# Substitutions in a minibinder against a carboxymuconolactone decarboxylase family protein

The target is a carboxymuconolactone decarboxylase family protein from Periweissella.

Target sequence: MEEKLKYNTTIGEQIGYLVKMDQTNLAATTLESDLIELVNIFVSQINGCAFCTNAHLKKARKVNTDERKLTFLPVWKEAHLYTEREQMALDLAYKITNIQNYVVTDGYYHRVRTIFSEKEYLELILVINNINFWNRMMLATGNSSITE

Starting binder sequence: DELDDIADAFEKVIKAFEGDMDDKEGRKKAASAFLELVDKLISLANSKLLEKPTPAEADFLAKAFQYAIFEDFDEALEYYKKLVAAVRARKAKQ

Predicted complex (target, then binder):
Amino acid sequence: MEEKLKYNTTIGEQIGYLVKMDQTNLAATTLESDLIELVNIFVSQINGCAFCTNAHLKKARKVNTDERKLTFLPVWKEAHLYTEREQMALDLAYKITNIQNYVVTDGYYHRVRTIFSEKEYLELILVINNINFWNRMMLATGNSSITE
Amino acid sequence: DELDDIADAFEKVIKAFEGDMDDKEGRKKAASAFLELVDKLISLANSKLLEKPTPAEADFLAKAFQYAIFEDFDEALEYYKKLVAAVRARKAKQ
């Protein structure tokens, strides 16, 4: 998309509430910061938002995320670098990002609950939905590039 | 002035996010500074100063705001400085 919409100045008040919601989620969660950034990067790669991918790579480095985990994220299933929590979070992120193609069954939910508490599961859904929201905003407004 | 107040808000945010984010008070302080910066950017976008912005001014403000949203405050500040320079140059020609 070549047209660049100035969404943040045009609907700034609405954008402000969305930023506040994200900050509220981050303040309330006990999810690990590096886990959150792996999810943010992975979802941004799935959706194809280069701006979001770059921004979250910077954040991931600030919270000392393992560089190999960043490099091999697109092939995480075969890299054998990720903890059980990270693997489950990435799998859930993929399914929710492609929600039209997957059913979250009771069996799947209970498998996730062997690793994440109910609160953590709900917070993980919020993390995944939040990054999908911003990916879609950037892509739909022509703001997903890392170049001017 | 308002442009200097926002520059100060950027510096507050940068300092807060470099601090100890591991404790609850540090995270609350950083979030508060960040939300204050966002409110100030929204207010600037609606201000008389930018009622009829040049294309460059509109672009610099939008970019500064977008980088801020994604917590890239160093890059956001760089675009904000470009905005300030452009606005001051325009005002000097009035």
């Amino acid at each position: 998309m070549e047209e660049k919409l100035k969404y943040n100045t045009t609907i700034g008040e609405q954008i402000g509430y969305l930023v506040k919601m994200d900050q509220t989620n981050l303040a309330a969660t006990t999810l690990e910061s590096d886990l959150i950034e792996l999810v943010n990067i992975f979802v941004s790669q799935i959706n194809g938002c280069a701006f979001c991918t770059n921004a979250h790579l910077k954040k991931a480095r600030k919270v000392n995320t393992d560089e190999r985990k960043l490099t091999f994220l697109p092939v995480w299933k075969e890299a054998h670098l990720y903890t059980e929590r990270e693997q489950m979070a990435l799998d859930l992120a993929y399914k929710i990002t492609n929600i039209q193609n997957y059913v979250v069954t009771d069996g799947y939910y209970h498998r996730v609950r062997t690793i994440f508490s109910e609160k953590e599961y709900l917070e993980l859904i919020l993390v995944i939905n939040n990054i999908n929201f911003w990916n879609r905003m950037m892509l739909a407004t022509g703001n997903s590039s890392i170049t001017e | 002035d308002e442009l200097d107040d926002i520059a100060d808000a950027f510096e507050k945010v940068i300092k807060a996010f470099e601090g100890d984010m591991d404790d609850k008070e540090g995270r609350k302080k950083a979030a508060s500074a960040f939300l204050e910066l966002v409110d100030k950017l929204i207010s600037l976008a609606n201000s008389k100063l930018l009622e009829k912005p040049t294309p460059a001014e509109a672009d610099f403000l939008a970019k500064a705001f977008q980088y801020a949203i994604f917590e890239d405050f160093d890059e956001a500040l760089e675009y904000y400085k470009k905005l300030v320079a452009a606005v001051r140059a325009r005002k000097a020609k009035q």

All structures and outcomes here come from computed predictions of the interface, not from measurements.

## A to E at position 58, Y to V at position 67

Is this candidate predicted to bind worse than the parent sequence, meaning the best design so far? No, it is about equivalent, and the starting binder stays.

Both positions lie in binder helix 3. E58 meets target K6 as alanine does, and V67 still touches target F51. The ring at 67 may be dispensable, although the substitutions could offset each other.

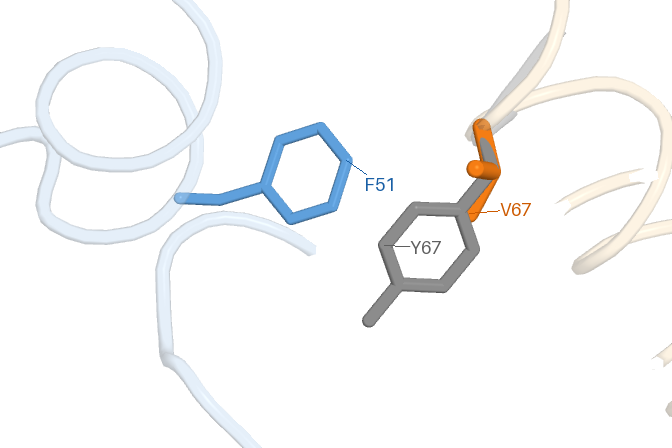
Y to V at position 67 beside target F51, with the old side chain gray, the new one orange and target residues blue. Throughout, dashed lines are the polar contacts of just the one model drawn; some don't hold up in repeat predictions, and the text doesn't count them.

## F to L at position 65, D to N at position 72

In which direction does this pair push predicted binding? Nowhere much, so neither substitution is kept.

L65, in helix 3, keeps the contact with target N8. In the following loop, neutral N72 trades a salt bridge with target K58 for a hydrogen bond to the backbone of target A55. Binder E75 now pairs with K58, which may compensate.

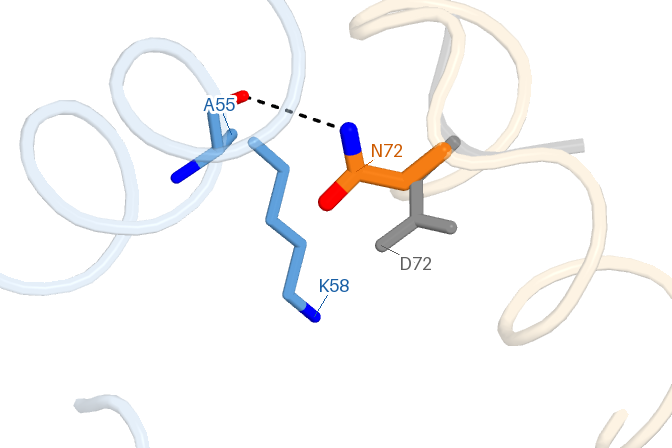
D to N at position 72, with target A55 and K58.

## Y to F at position 67, E to P at position 71

Is this candidate a gain or a loss for binding? Seemingly a large predicted loss, and it is set aside.

In the parent sequence, Y67 touches target F51, while loop residue E71 hydrogen-bonds to target Q23 and forms a salt bridge with target K59. The candidate cannot be placed reliably on the target, so its contacts are unknown. Proline removes the charge and restricts the backbone just after helix 3, making it a plausible but unproven cause.

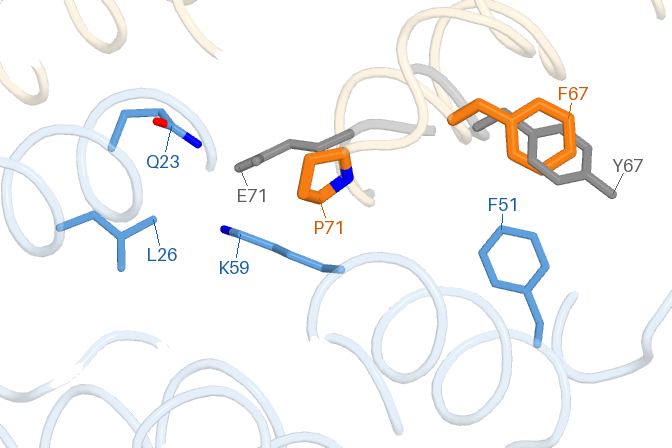
E to P at position 71 and Y to F at position 67, with target Q23, L26, F51 and K59.

## F to L at position 70

Is the leucine candidate expected to bind worse? Yes, far worse, so phenylalanine stays.

From helix 3, F70 sits in a largely hydrophobic pocket of target F51, C52, A55, H56, W134 and M138. Leucine reaches all but H56, and binder E71 loses its hydrogen bond to target Q23. Hydrophobicity alone appears insufficient; the pocket probably needs the larger, flat ring.

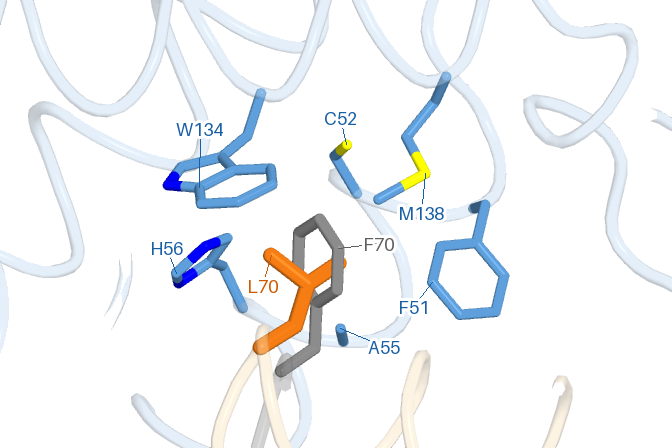
F to L at position 70, among target F51, C52, A55, H56, W134 and M138.

## M to Q at position 21

Which way does glutamine move modelled binding? Upward, and this candidate becomes the parent sequence.

M21, in the loop after helix 1, has no lasting contact with the target, whereas Q21 rests against target V63. Binder D22 also gains hydrogen bonds to target S33, and binder R27 meets target A27. The polar side chain may help this whole loop settle against the target.

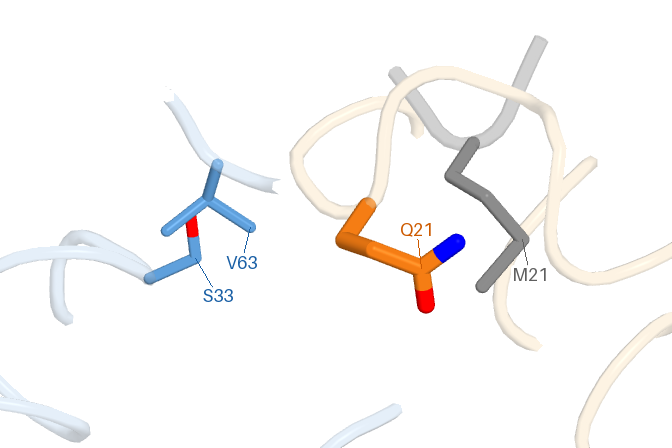
M to Q at position 21, with target S33 and V63.

## A to H at position 31

Does histidine here count as a gain or a loss? A loss, by the prediction, and it is not kept.

A31, in helix 2, only grazes target Q23. Histidine hydrogen-bonds to it and reaches target L26 and A27, but the binder loop loses its hold on target V63 and S33. The bulkier side chain may gain local contacts by pushing that loop away.

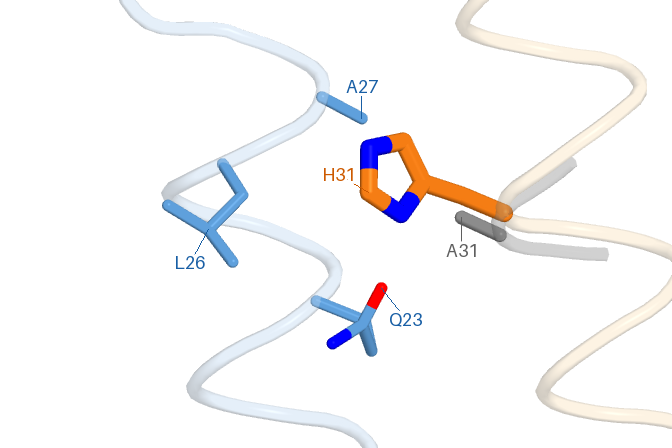
A to H at position 31, with target Q23, L26 and A27.

## F to L at position 17, Q to F at position 66

Is computed binding weaker with this pair? Yes, much weaker, and both substitutions are dropped.

In helix 1, L17 gives up a marginal contact with target Q23. In helix 3, Q66 hydrogen-bonds to target Y7 and the backbone of target N143. Phenylalanine stays beside both but cannot form those bonds, and it loses target F51 and M138. This looks like the greater cost, though the pair does not isolate it.

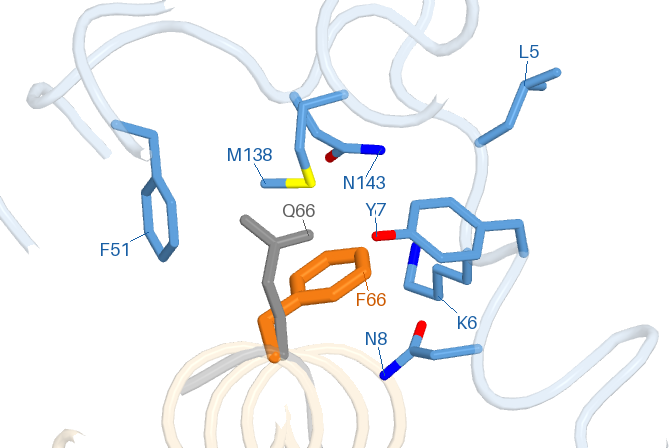
Q to F at position 66, with target Y7, N8, F51, M138 and N143.

## L to K at position 35, A to I at position 45

Where do these substitutions take predicted binding? Upward, so both join Q21 in the parent sequence.

Both lie in helix 2. K35 leaves target V19 but stays against target K20 and Q23 and adds a hydrogen bond to target T24, as suits a long chain with a polar tip. I45 offers target T9 more hydrophobic surface than alanine does. Binder D39 also gains a salt bridge with target K20. Either substitution, or both, could be responsible.

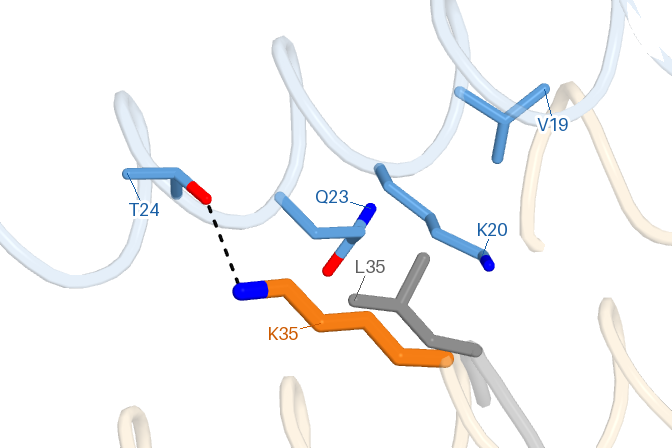
L to K at position 35, with target V19, K20, Q23 and T24.

## F to V at position 34, Q to K at position 66

Would you call this candidate a gain or a loss? It is modelled as a loss, and the parent sequence stands.

In helix 2, the smaller V34 keeps target Q23 but no longer reaches target V19. K66 retains the bond to the backbone of target N143 while losing target Y7 and M138. Both sites give up contacts, so both may contribute.

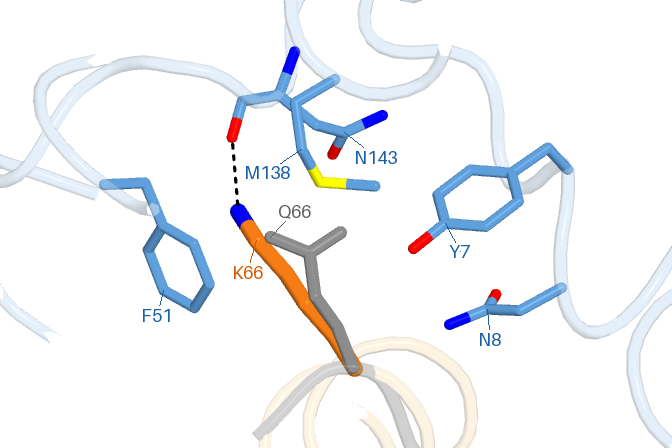
Q to K at position 66, with target Y7, N8, F51, M138 and N143.

## I to A at position 42

Is the alanine candidate predicted to bind less well? Yes, and isoleucine is retained.

I42, in helix 2, covers target G12 and E13, while alanine makes no stable contact. Glycine leaves room on a helix surface, and a methyl group is probably too short to fill it.

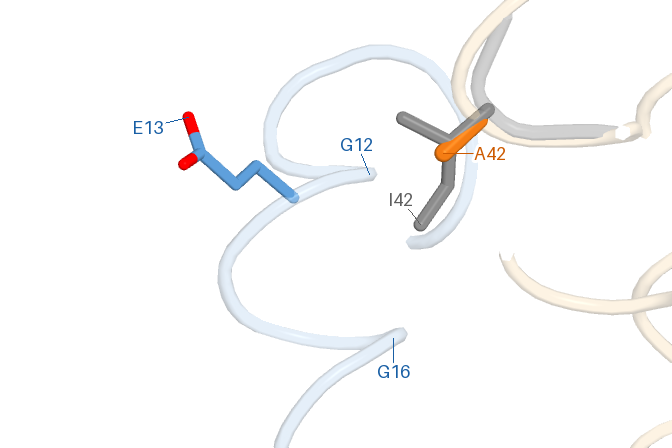
I to A at position 42, with target G12, E13 and G16.

## Q to I at position 66

In which direction does isoleucine push computed binding? Steeply downward, so glutamine stays.

I66 touches target N8, F51 and N143 but loses target Y7 and M138, along with glutamine's hydrogen bonds. Binder K63 also loses its salt bridge with target E148. This site seems to need a polar tip, which fits the milder decline of the lysine candidate.

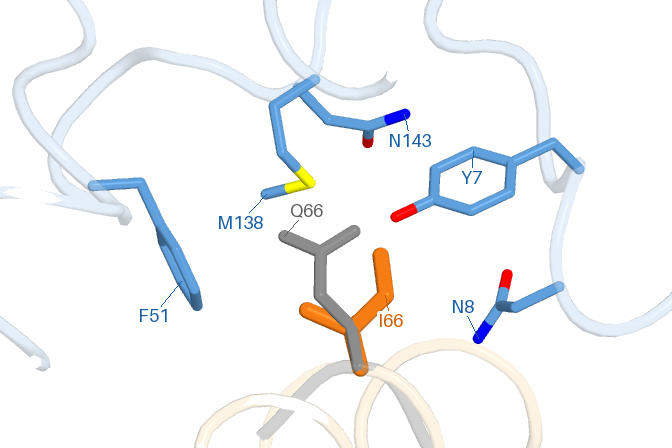
Q to I at position 66, with target Y7, N8, F51, M138 and N143.

## K to Q at position 35, I to V at position 42

Is this pair a gain or a loss for predicted binding? Seemingly a wash, and the parent sequence is unchanged.

Q35 keeps the hydrogen bond to target T24 and adds one to the backbone of target K20. V42 still covers target G12 and E13. This suggests that position 35 needs no positive charge, and that valine is large enough at 42.

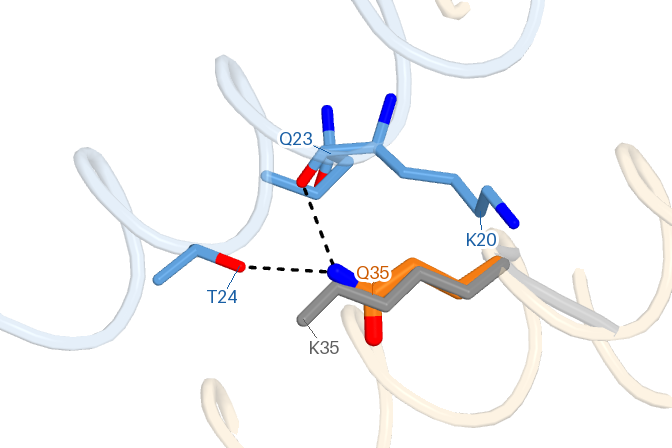
K to Q at position 35, with target K20, Q23 and T24.

## R to E at position 27

Does reversing this charge worsen modelled binding? Yes, and arginine stays.

R27, in helix 2, hydrogen-bonds to target Q23 and lies against target L26. The shorter glutamate only brushes target L26 and A27, and the binder loop loses target V63 and S33. Lost reach may matter as much as charge.

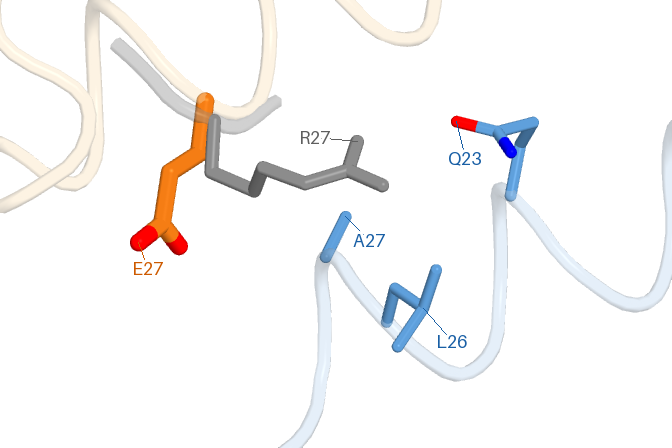
R to E at position 27, with target Q23, L26 and A27.

## F to Q at position 70, Y to T at position 79

Which way is binding expected to move with this pair? Far downward, and neither substitution is kept.

Q70 hydrogen-bonds to target H56 but loses target W134 and M138. In helix 4, T79 lacks tyrosine's hydrogen bond to target E148. A polar amide probably suits the hydrophobic pocket poorly, though position 79 may share the cost.

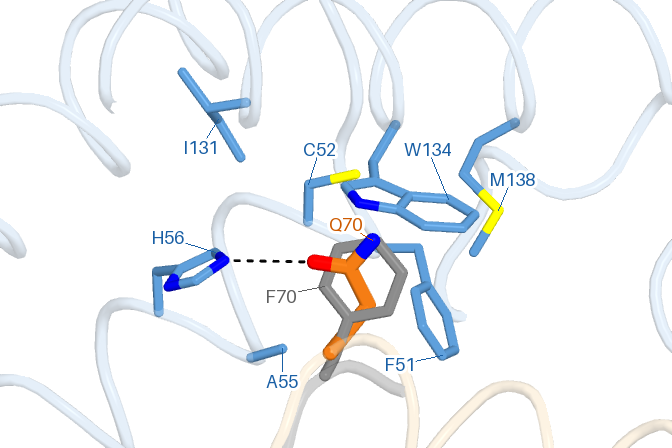
F to Q at position 70, with target F51, C52, A55, H56, W134 and M138.

## D to I at position 59, Y to G at position 79

Does this candidate gain or lose? It is predicted to lose heavily, and is discarded.

Position 59, in helix 3, only skims target K6 with either side chain. G79 loses the bond to target E148, and binder R27 and A31 lose contact with target Q23. Glycine may also loosen helix 4, but the contacts alone do not clearly explain so large a drop.

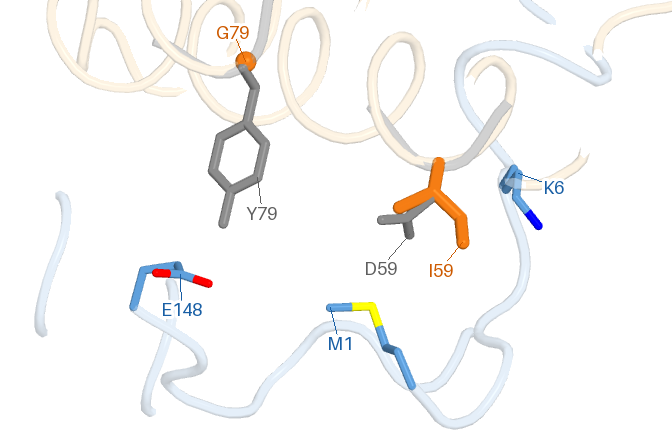
D to I at position 59 and Y to G at position 79, with target M1, K6 and E148.

## R to I at position 27

Is this candidate predicted to bind worse than the parent sequence? Yes, so it is not carried forward.

I27 touches target A27 in place of Q23 and L26, and binder D22 loses its bonds to target S33. As with glutamate, the likely deficit is arginine's combination of length and hydrogen-bond donation.

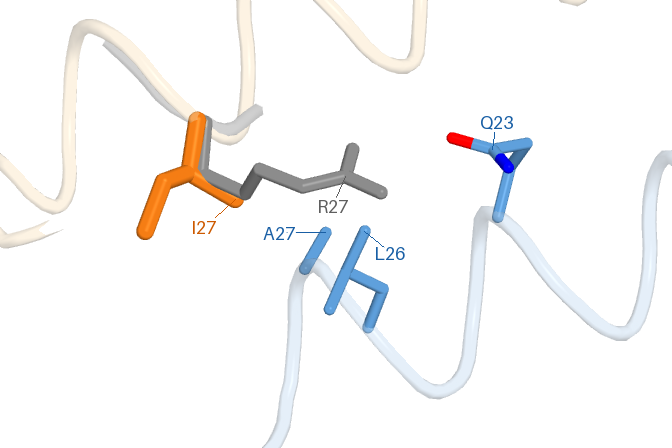
R to I at position 27, with target Q23, L26 and A27.

## The final design

The best design carries M to Q at position 21, L to K at position 35 and A to I at position 45. Its interface is modelled with confidence, and its predicted binding is far better than that of the starting binder.

Final sequence: DELDDIADAFEKVIKAFEGDQDDKEGRKKAASAFKELVDKLISLINSKLLEKPTPAEADFLAKAFQYAIFEDFDEALEYYKKLVAAVRARKAKQ

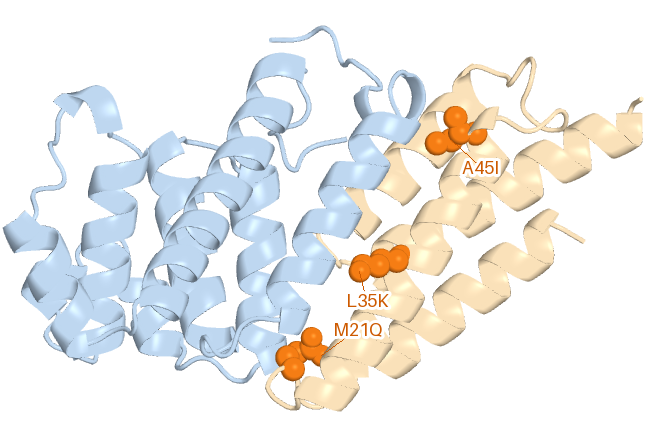
The final complex, with the target pale blue, the binder pale orange and side chains that differ from the start as orange spheres.

## What this target wants from a binder

On binder helix 3, the predictions favor an aromatic F70 in the pocket around target H56 and W134, and a hydrogen-bonding Q66 beside target Y7 and N143. On helix 2, they favor a long donor like arginine at 27, a small residue at 31, lysine or glutamine at 35 (alongside I45), and isoleucine or valine at 42. They also favor Q21, with its neighbor D22 bonded to target S33.

They disfavor removing the ring at 70, placing hydrophobic side chains at 66, crowding 31, and shortening 27 or trimming 42 to alanine. Keeping binder F34, E71 and Y79 also looks prudent, although that evidence comes only from paired substitutions.